# Side-chain recognition between a minibinder and a Paenibacillus exosporium-targeted protein

Target, an exosporium-targeted protein from Paenibacillus (possibly a single domain of it): MAATIFDFRANEAARGTFALPINMTPGVEVFLTSITLSIGATTHHTVFHSNVGWQSNVSALPVLPVIIFRIRRGSPTGAVIFQTTDAQIAGLGGLGSTDRNFSSVHTDLSQPAFIVGTTQFYFLTAELSGTGGATILGPVNLTGFVIA

Starting design, a 78-residue helical minibinder: SLFLFLMAIIQNSDDERLMEHFQEQGGFAEENGVSPEEFKKFMAKLRGMSREEKRKLAREMRELIAKGKFKFKFLLDQ

A model of the two together, with the target as the first chain:
């Protein structure tokens, strides 16, 4: 039995939201982008792809900036359905900085009892931790599939 | 945090479906010290702003947050 894609949405912060870059403030969670998905079946899975280009800020000393990425359901401050980190060492060999392309795939298996035909809202966020500074340069993408 | 919530609203304020959804989220704002009346004013103000005005607002709000000086009334015009 083949799986069916009931809905697909993608959003790119550089094109569909406010302009990048975002210079991060440590400990302050920021909104990156969002999508909405329609629930087409009582039994379903939602698969997310996330991509975020970021860079460590220039540093004279070795630092380890860490970005915490989250996908939240329902509201920008809603339930965290996915959380991970991406990190890089900066300041090695002087004042250099390094660009990274964070990329992840997550399947939401939590499956609360949704009413078929309703819309679900998902929000990709980022928060700087670790040491040193970081800037979200882009691209910022969030893609979602509803599969049954 | 209230900051994350409000920034998401500003950055999605051109999306009518999301704005309707956020309009129903005033309970979170109230739990964080923003009265329903203040929240309604904020939402109405956003609907009247151009994309460039919203971009400037978001940038200024981020700067105030970085300095630890953000207050909700900054968003309401005094």
């Amino acid at each position: 039995m083949a799986a069916t894609i009931f809905d697909f949405r993608a959003n790119e912060a550089a094109r569909g939201t406010f302009a990048l870059p975002i210079n991060m403030t440590p400990g302050v969670e920021v909104f990156l982008t969002s999508i909405t998905l329609s629930i087409g079946a009582t039994t379903h899975h939602t698969v997310f792809h996330s991509n975020v280009g970021w860079q460590s800020n220039v540093s004279a000393l070795p630092v380890l900036p860490v970005i915490i990425f989250r996908i939240r359901r329902g509201s920008p401050t809603g339930a965290v359905i996915f959380q991970t980190t991406d990190a890089q060492i900066a300041g090695l060999g002087g004042l250099g900085s390094t660009d990274r392309n964070f990329s992840s795939v997550h399947t939401d298996l939590s499956q609360p009892a949704f009413i078929v035909g309703t819309t679900q809202f998902y929000f990709l966020t980022a928060e700087l931790s670790g040491t040193g500074g970081a800037t979200i340069l882009g691209p910022v993408n969030l893609t979602g599939f509803v599969i049954a | 945090s209230l900051f994350l919530f409000l920034m998401a609203i500003i950055q999605n304020s051109d999306d009518e479906r999301l704005m309707e959804h956020f309009q129903e989220q005033g309970g979170f704002a109230e739990e964080n010290g923003v009265s329903p009346e203040e929240f309604k004013k904020f939402m109405a103000k956003l609907r009247g702003m151009s994309r460039e005005e919203k971009r400037k607002l978001a940038r200024e709000m981020r700067e105030l947050i970085a300095k630890g000086k953000f207050k909700f009334k900054f968003l309401l015009d005094q």

The site combines strands of the target, which carry Val30, Phe31, Ser34, Phe121 and Phe123, with loops that carry Phe18, Ile22, Val28 and the stretch from Gly74 to Thr77. Binder helix 1 lies against the target's Phe31 and Pro76, helix 2 covers Phe121 and Phe123, and helix 4 reaches Phe18, Ile22 and Val28.

Every structure here, and every gain or loss of binding, is a computational estimate and not a measurement. Each mutant changes the binder and is compared with the working design, the best sequence up to that point.

1. The p.Phe3Val/p.Ala8Leu mutant is predicted to bind far worse than the working design. Originally, binder Phe3 rests on target Val28, and binder Ala8 sits against the target's Phe31 and Pro76. The mutant cannot be placed reliably on the target. Valine may be too short, or leucine too bulky for a space that fits a methyl group, but the two effects cannot be separated.

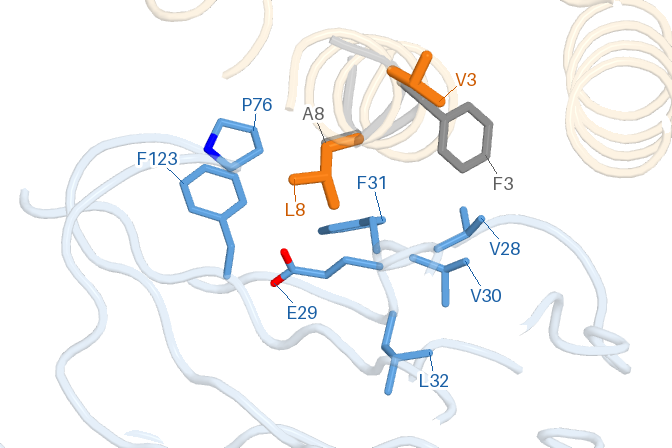
The p.Phe3Val/p.Ala8Leu mutant laid onto the earlier pose near target Val28, Phe31 and Pro76, with old side chains in gray, new ones in orange and target residues in blue. Here and below, any dashes link polar atoms that lie close in one sampled model; the text goes by what most predictions agree on, which may be fewer bonds.

2. In silico, the affinity of p.Phe28Leu declines relative to the working design. The ring of binder Phe28, in helix 2, lies against target Thr77, whereas leucine only grazes Ser75 and Thr77. A new hydrogen bond from binder Arg17 to target Thr36 does not make up the difference. The broad aromatic face probably covers this loop better than a smaller, branched chain can.

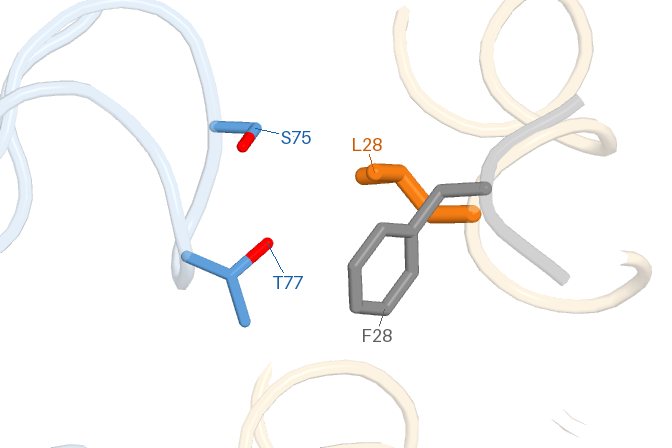
The p.Phe28Leu mutation beside target Ser75 and Thr77.

3. Relative to the working design, p.Leu4Phe/p.Leu18Ile is expected to bind much more weakly. Binder Leu4 nestles among the target's Glu29, Val30, Phe31, Pro76, Thr77 and Thr125, while binder Leu18 meets Phe121 and Phe123. No dependable binding mode emerges for the mutant. Both mutations keep the hydrophobic character, so shape is the likely problem, whether from the larger ring, the shifted branch point or both.

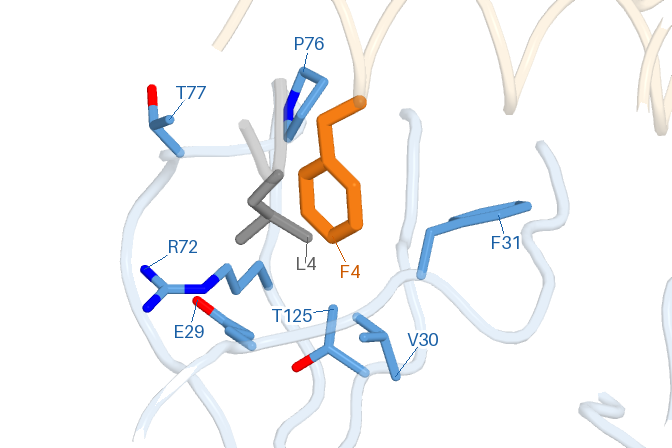
The p.Leu4Phe mutation among target Glu29, Val30, Phe31, Pro76, Thr77 and Thr125.

4. Under p.Leu4Ala, the computed affinity moves sharply downward, and the binder no longer has a well-defined position on the target. This single mutation shows how much depends on binder residue 4. A methyl group presumably leaves much of the space between the target's Val30, Phe31 and Pro76 unfilled.

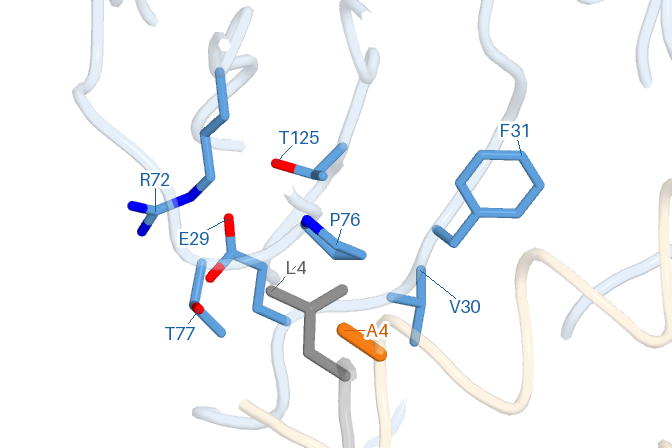
The p.Leu4Ala mutation with target Val30, Phe31, Pro76 and their neighbors.

5. Following p.Arg62Lys, the modelled complex shows severely impaired binding. Binder Arg62, in helix 4, lies against target Ile22, and with lysine the arrangement of the two proteins becomes uncertain. The positive charge is retained, so arginine's length or flat guanidinium group may be what matters. The original contact alone does not explain so large a loss.

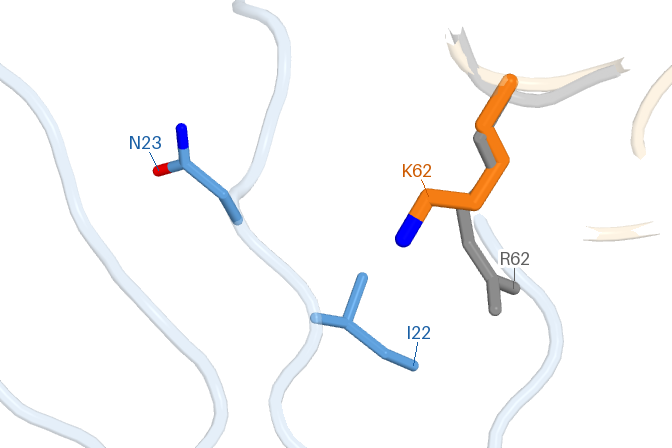
The p.Arg62Lys mutant laid onto the earlier pose near target Ile22 and Asn23.

6. The p.Phe3Ile/p.Gln11Asn mutant is set aside, with weaker predicted binding. Isoleucine at binder position 3 hardly reaches target Val28, which the phenylalanine covers. Asn11 keeps the contacts of Gln11 with the target's Phe18 and Phe31, despite being a methylene shorter. The visible loss is at position 3, but either mutation could contribute.

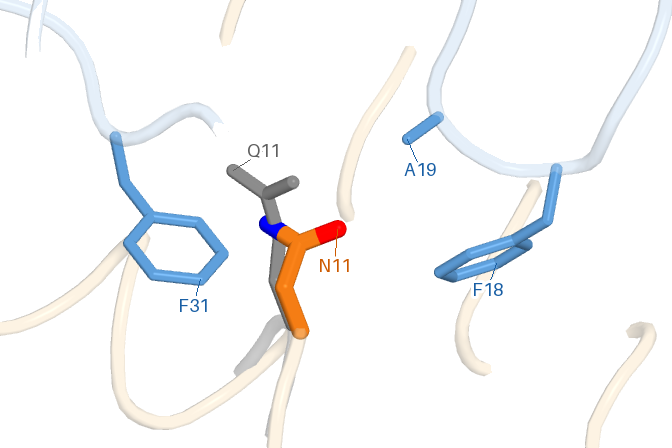
The p.Gln11Asn mutation beside target Phe18, Ala19 and Phe31.

7. The p.Ile65Phe mutant is judged by computation to bind far worse than the working design. Both isoleucine and phenylalanine at this helix 4 position touch target Val28, so the contacts offer no explanation. One possibility is that the ring crowds its neighbors within the binder.

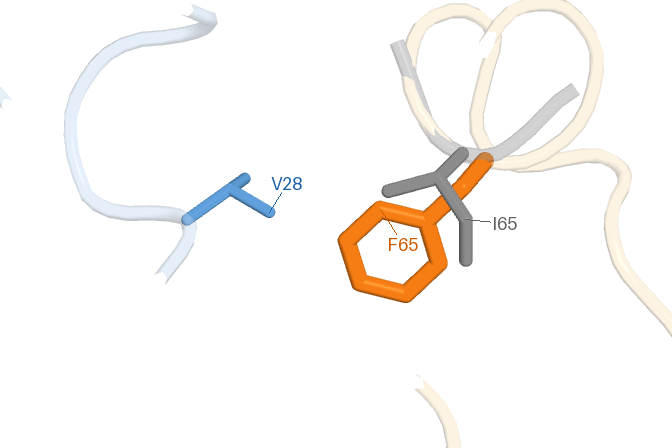
The p.Ile65Phe mutation against target Val28.

8. In silico, p.Phe28Leu/p.Asp77Glu loses affinity relative to the working design. Binder Leu28 again only brushes target Thr77. The binder's own residue 77, in helix 5, makes no lasting contact with the target as either aspartate or glutamate. The result resembles mutant 2, and loss of the ring is the simplest explanation.

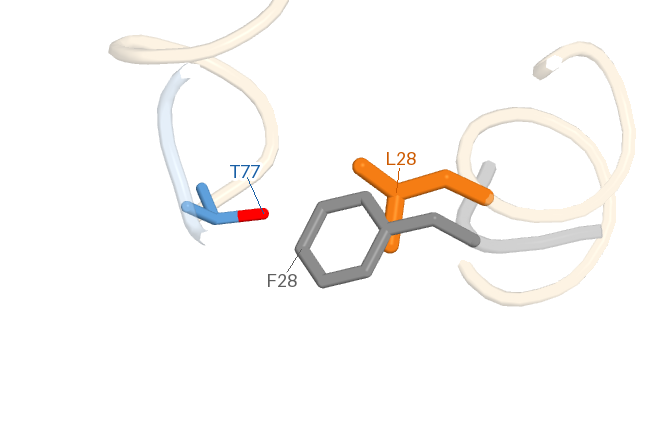
The p.Phe28Leu mutation next to target Thr77.

9. Relative to the working design, p.Ala8Glu/p.Phe28Lys is predicted to bind far worse, and it settles into no reliable pose. Both mutations add charge where the binder had nonpolar contacts, Ala8 with the target's Phe31 and Pro76, and Phe28 with its Thr77. Burying a carboxylate between two nonpolar rings would be costly, although the lysine may share the blame.

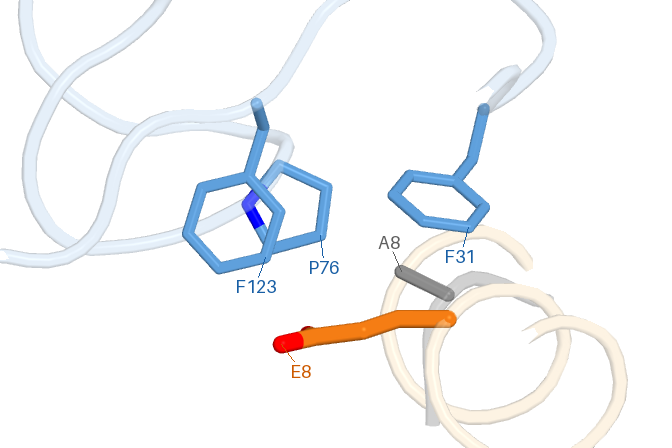
The p.Ala8Glu mutation near target Phe31, Pro76 and Phe123.

10. Under p.His21Leu, the modelled affinity drops steeply. Binder His21, in helix 2, both leans on target Phe121 and forms a hydrogen bond to the backbone of Gly74. Leucine keeps the first contact but has no polar group for the second. Binder Arg51 gains a contact with target Gly16, which does not compensate.

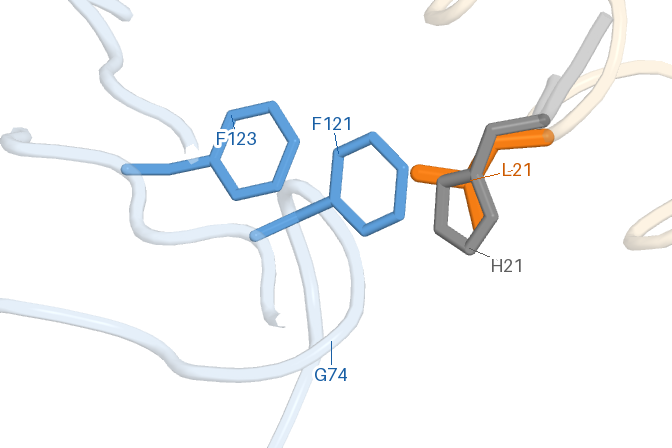
The p.His21Leu mutation with target Gly74, Phe121 and Phe123.

11. Following p.His21Met, the complex shows greatly impaired binding in the prediction. Methionine reaches the target's Phe123 as well as Phe121, but it too gives up the bond to Gly74. Elsewhere, binder Lys54 picks up target Thr17, and binder Phe3 loses target Val28. With mutant 10, this suggests that extra nonpolar contact cannot replace histidine's directional hydrogen bond.

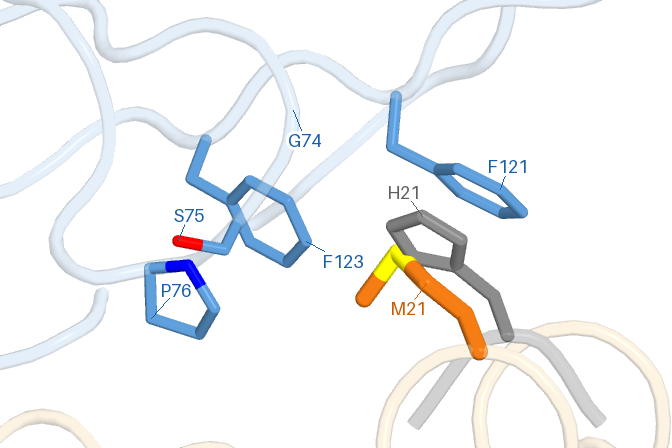
The p.His21Met mutation with target Gly74, Pro76, Phe121 and Phe123.

12. The p.Phe3Leu/p.Ala66Arg mutant is dropped, as its expected binding is far weaker. It removes the ring that covers target Val28 and puts a long, charged chain where binder Ala66 meets target Thr25. No trustworthy pose results, and the two mutations cannot be weighed separately. Each replacement of Phe3 so far has fared worse, though always alongside another mutation.

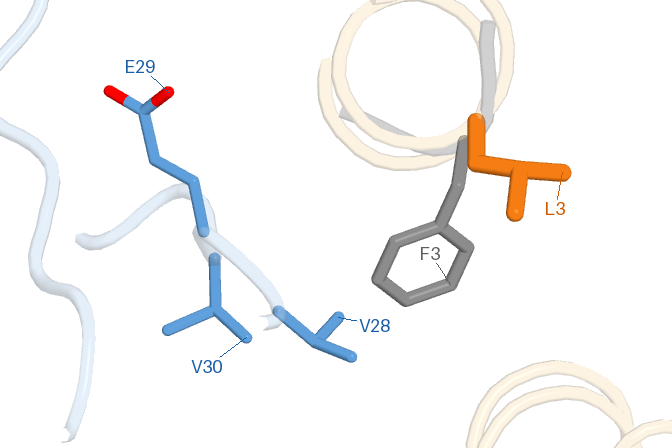
The p.Phe3Leu mutation, with the mutant laid onto the earlier pose near target Val28, Glu29 and Val30.

13. The p.Leu4Asp/p.Phe28Leu mutant is assessed as a far poorer binder in the model, with no convincing placement on the target. Since p.Phe28Leu alone causes a smaller decline, the aspartate probably accounts for the rest. It would bring a negative charge against the target's nonpolar Val30, Phe31 and Pro76, and close to its acidic Glu29.

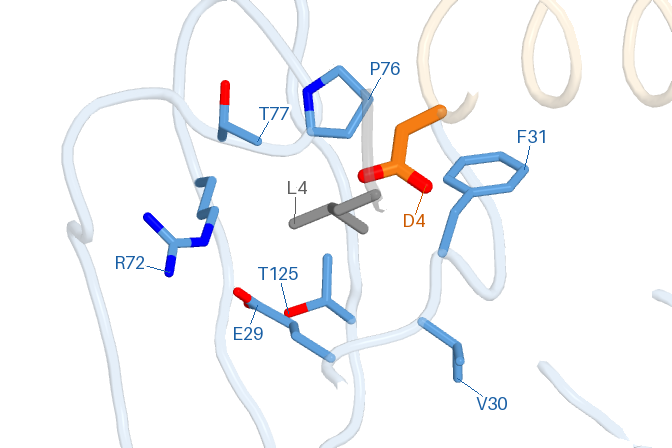
The p.Leu4Asp mutation among target Glu29, Val30, Phe31, Pro76 and their neighbors.

14. In silico, the affinity of p.Leu4Val/p.Leu18Met improves, and this mutant becomes the working design, the first to displace the starting sequence. Binder Val4 keeps the target's Glu29, Val30, Phe31 and Pro76 while releasing Thr77 and Thr125. Binder Met18 touches Phe121 and Phe123, as leucine did, and binder Asn12 loses its contact with Phe31.

The contacts therefore do not account for the gain, and neither mutation can be credited alone. Valine evidently supplies enough bulk in this combination, and methionine's flexible, sulfur-containing chain may fit the two aromatic rings more closely.

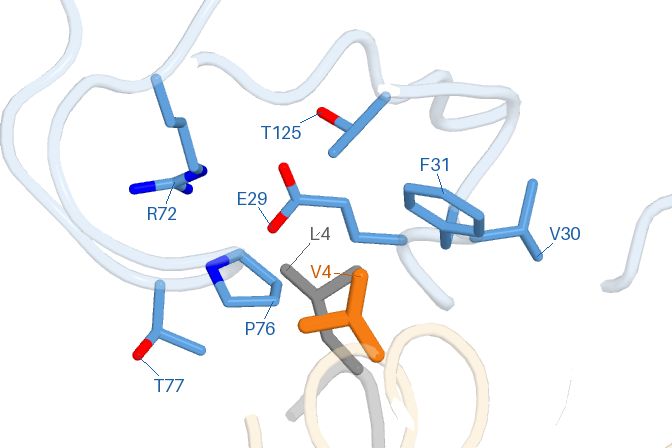
The p.Leu4Val mutation with target Glu29, Val30, Phe31, Pro76, Thr77 and Thr125.

15. Relative to the new working design, p.Met18Ile is expected to bind far worse. Isoleucine retains target Phe121 but loses Phe123. It branches next to the backbone, unlike leucine and methionine, and seems unable to span both rings. The same mutation to isoleucine may have contributed to the decline in mutant 3.

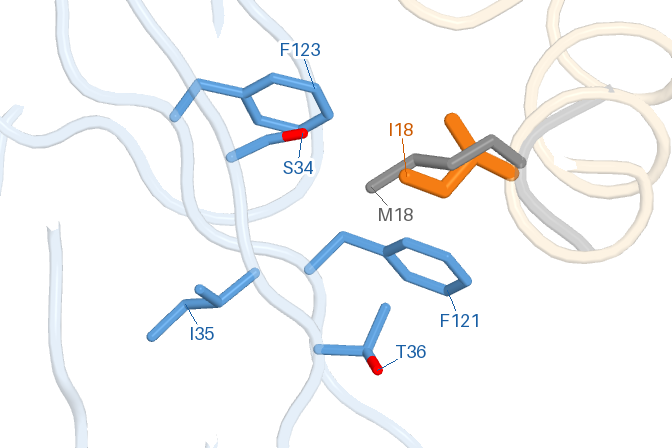
The p.Met18Ile mutation near target Thr36, Phe121 and Phe123.

16. Under p.Met7Gln, the predicted affinity moves upward, and the mutation joins the working design. Binder Met7, in helix 1, makes only glancing contact with target Phe31. Glutamine lies against Val30 and Phe31 and forms a hydrogen bond to the Phe31 backbone. Its amide probably satisfies an exposed backbone group on this strand, while its methylene groups preserve nonpolar contact.

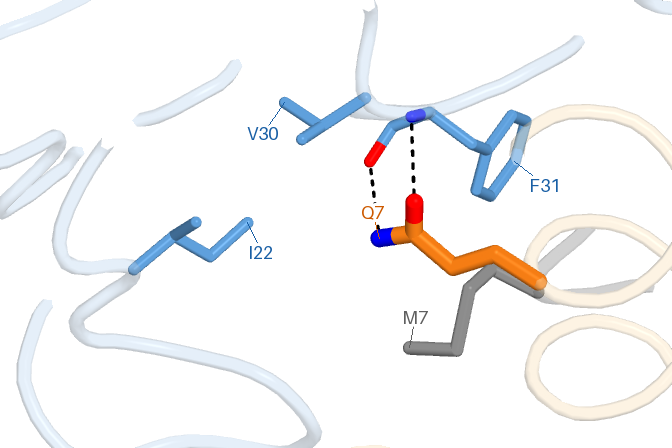
The p.Met7Gln mutation beside target Ile22, Val30 and Phe31.

The best design overall is p.Leu4Val/p.Met7Gln/p.Leu18Met. It is predicted to bind better than the starting design, and its interface is modelled with confidence.

Final design: SLFVFLQAIIQNSDDERMMEHFQEQGGFAEENGVSPEEFKKFMAKLRGMSREEKRKLAREMRELIAKGKFKFKFLLDQ

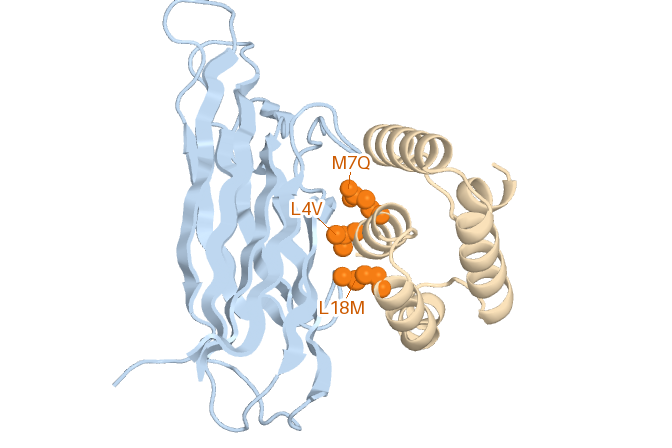
The whole final complex, with the target in pale blue, the binder in pale orange and the side chains that differ from the start as orange spheres.

Against this target, the predictions favor closely fitted nonpolar side chains together with hydrogen bonds to the target's backbone. Binder position 4 calls for a medium-sized aliphatic residue, valine or leucine, against the target's Val30, Phe31 and Pro76. Position 18 needs to span target Phe121 and Phe123, as methionine and leucine do. The preferred polar anchors are binder Gln7, bonded to the backbone of target Phe31, and binder His21, bonded to that of Gly74.

Around this core, the predictions favor keeping binder Phe28 on target Thr77, Arg62 on target Ile22, and Ile65 on target Val28. Binder Phe3 and the small Ala8 also appear worth keeping, although that evidence comes only from double mutants. The changes to avoid are alanine at position 4, isoleucine at 18, nonpolar replacements for His21 and, probably, charges at 4 or 8. Even conservative exchanges, such as lysine for Arg62 or phenylalanine for Ile65, can carry a large predicted cost.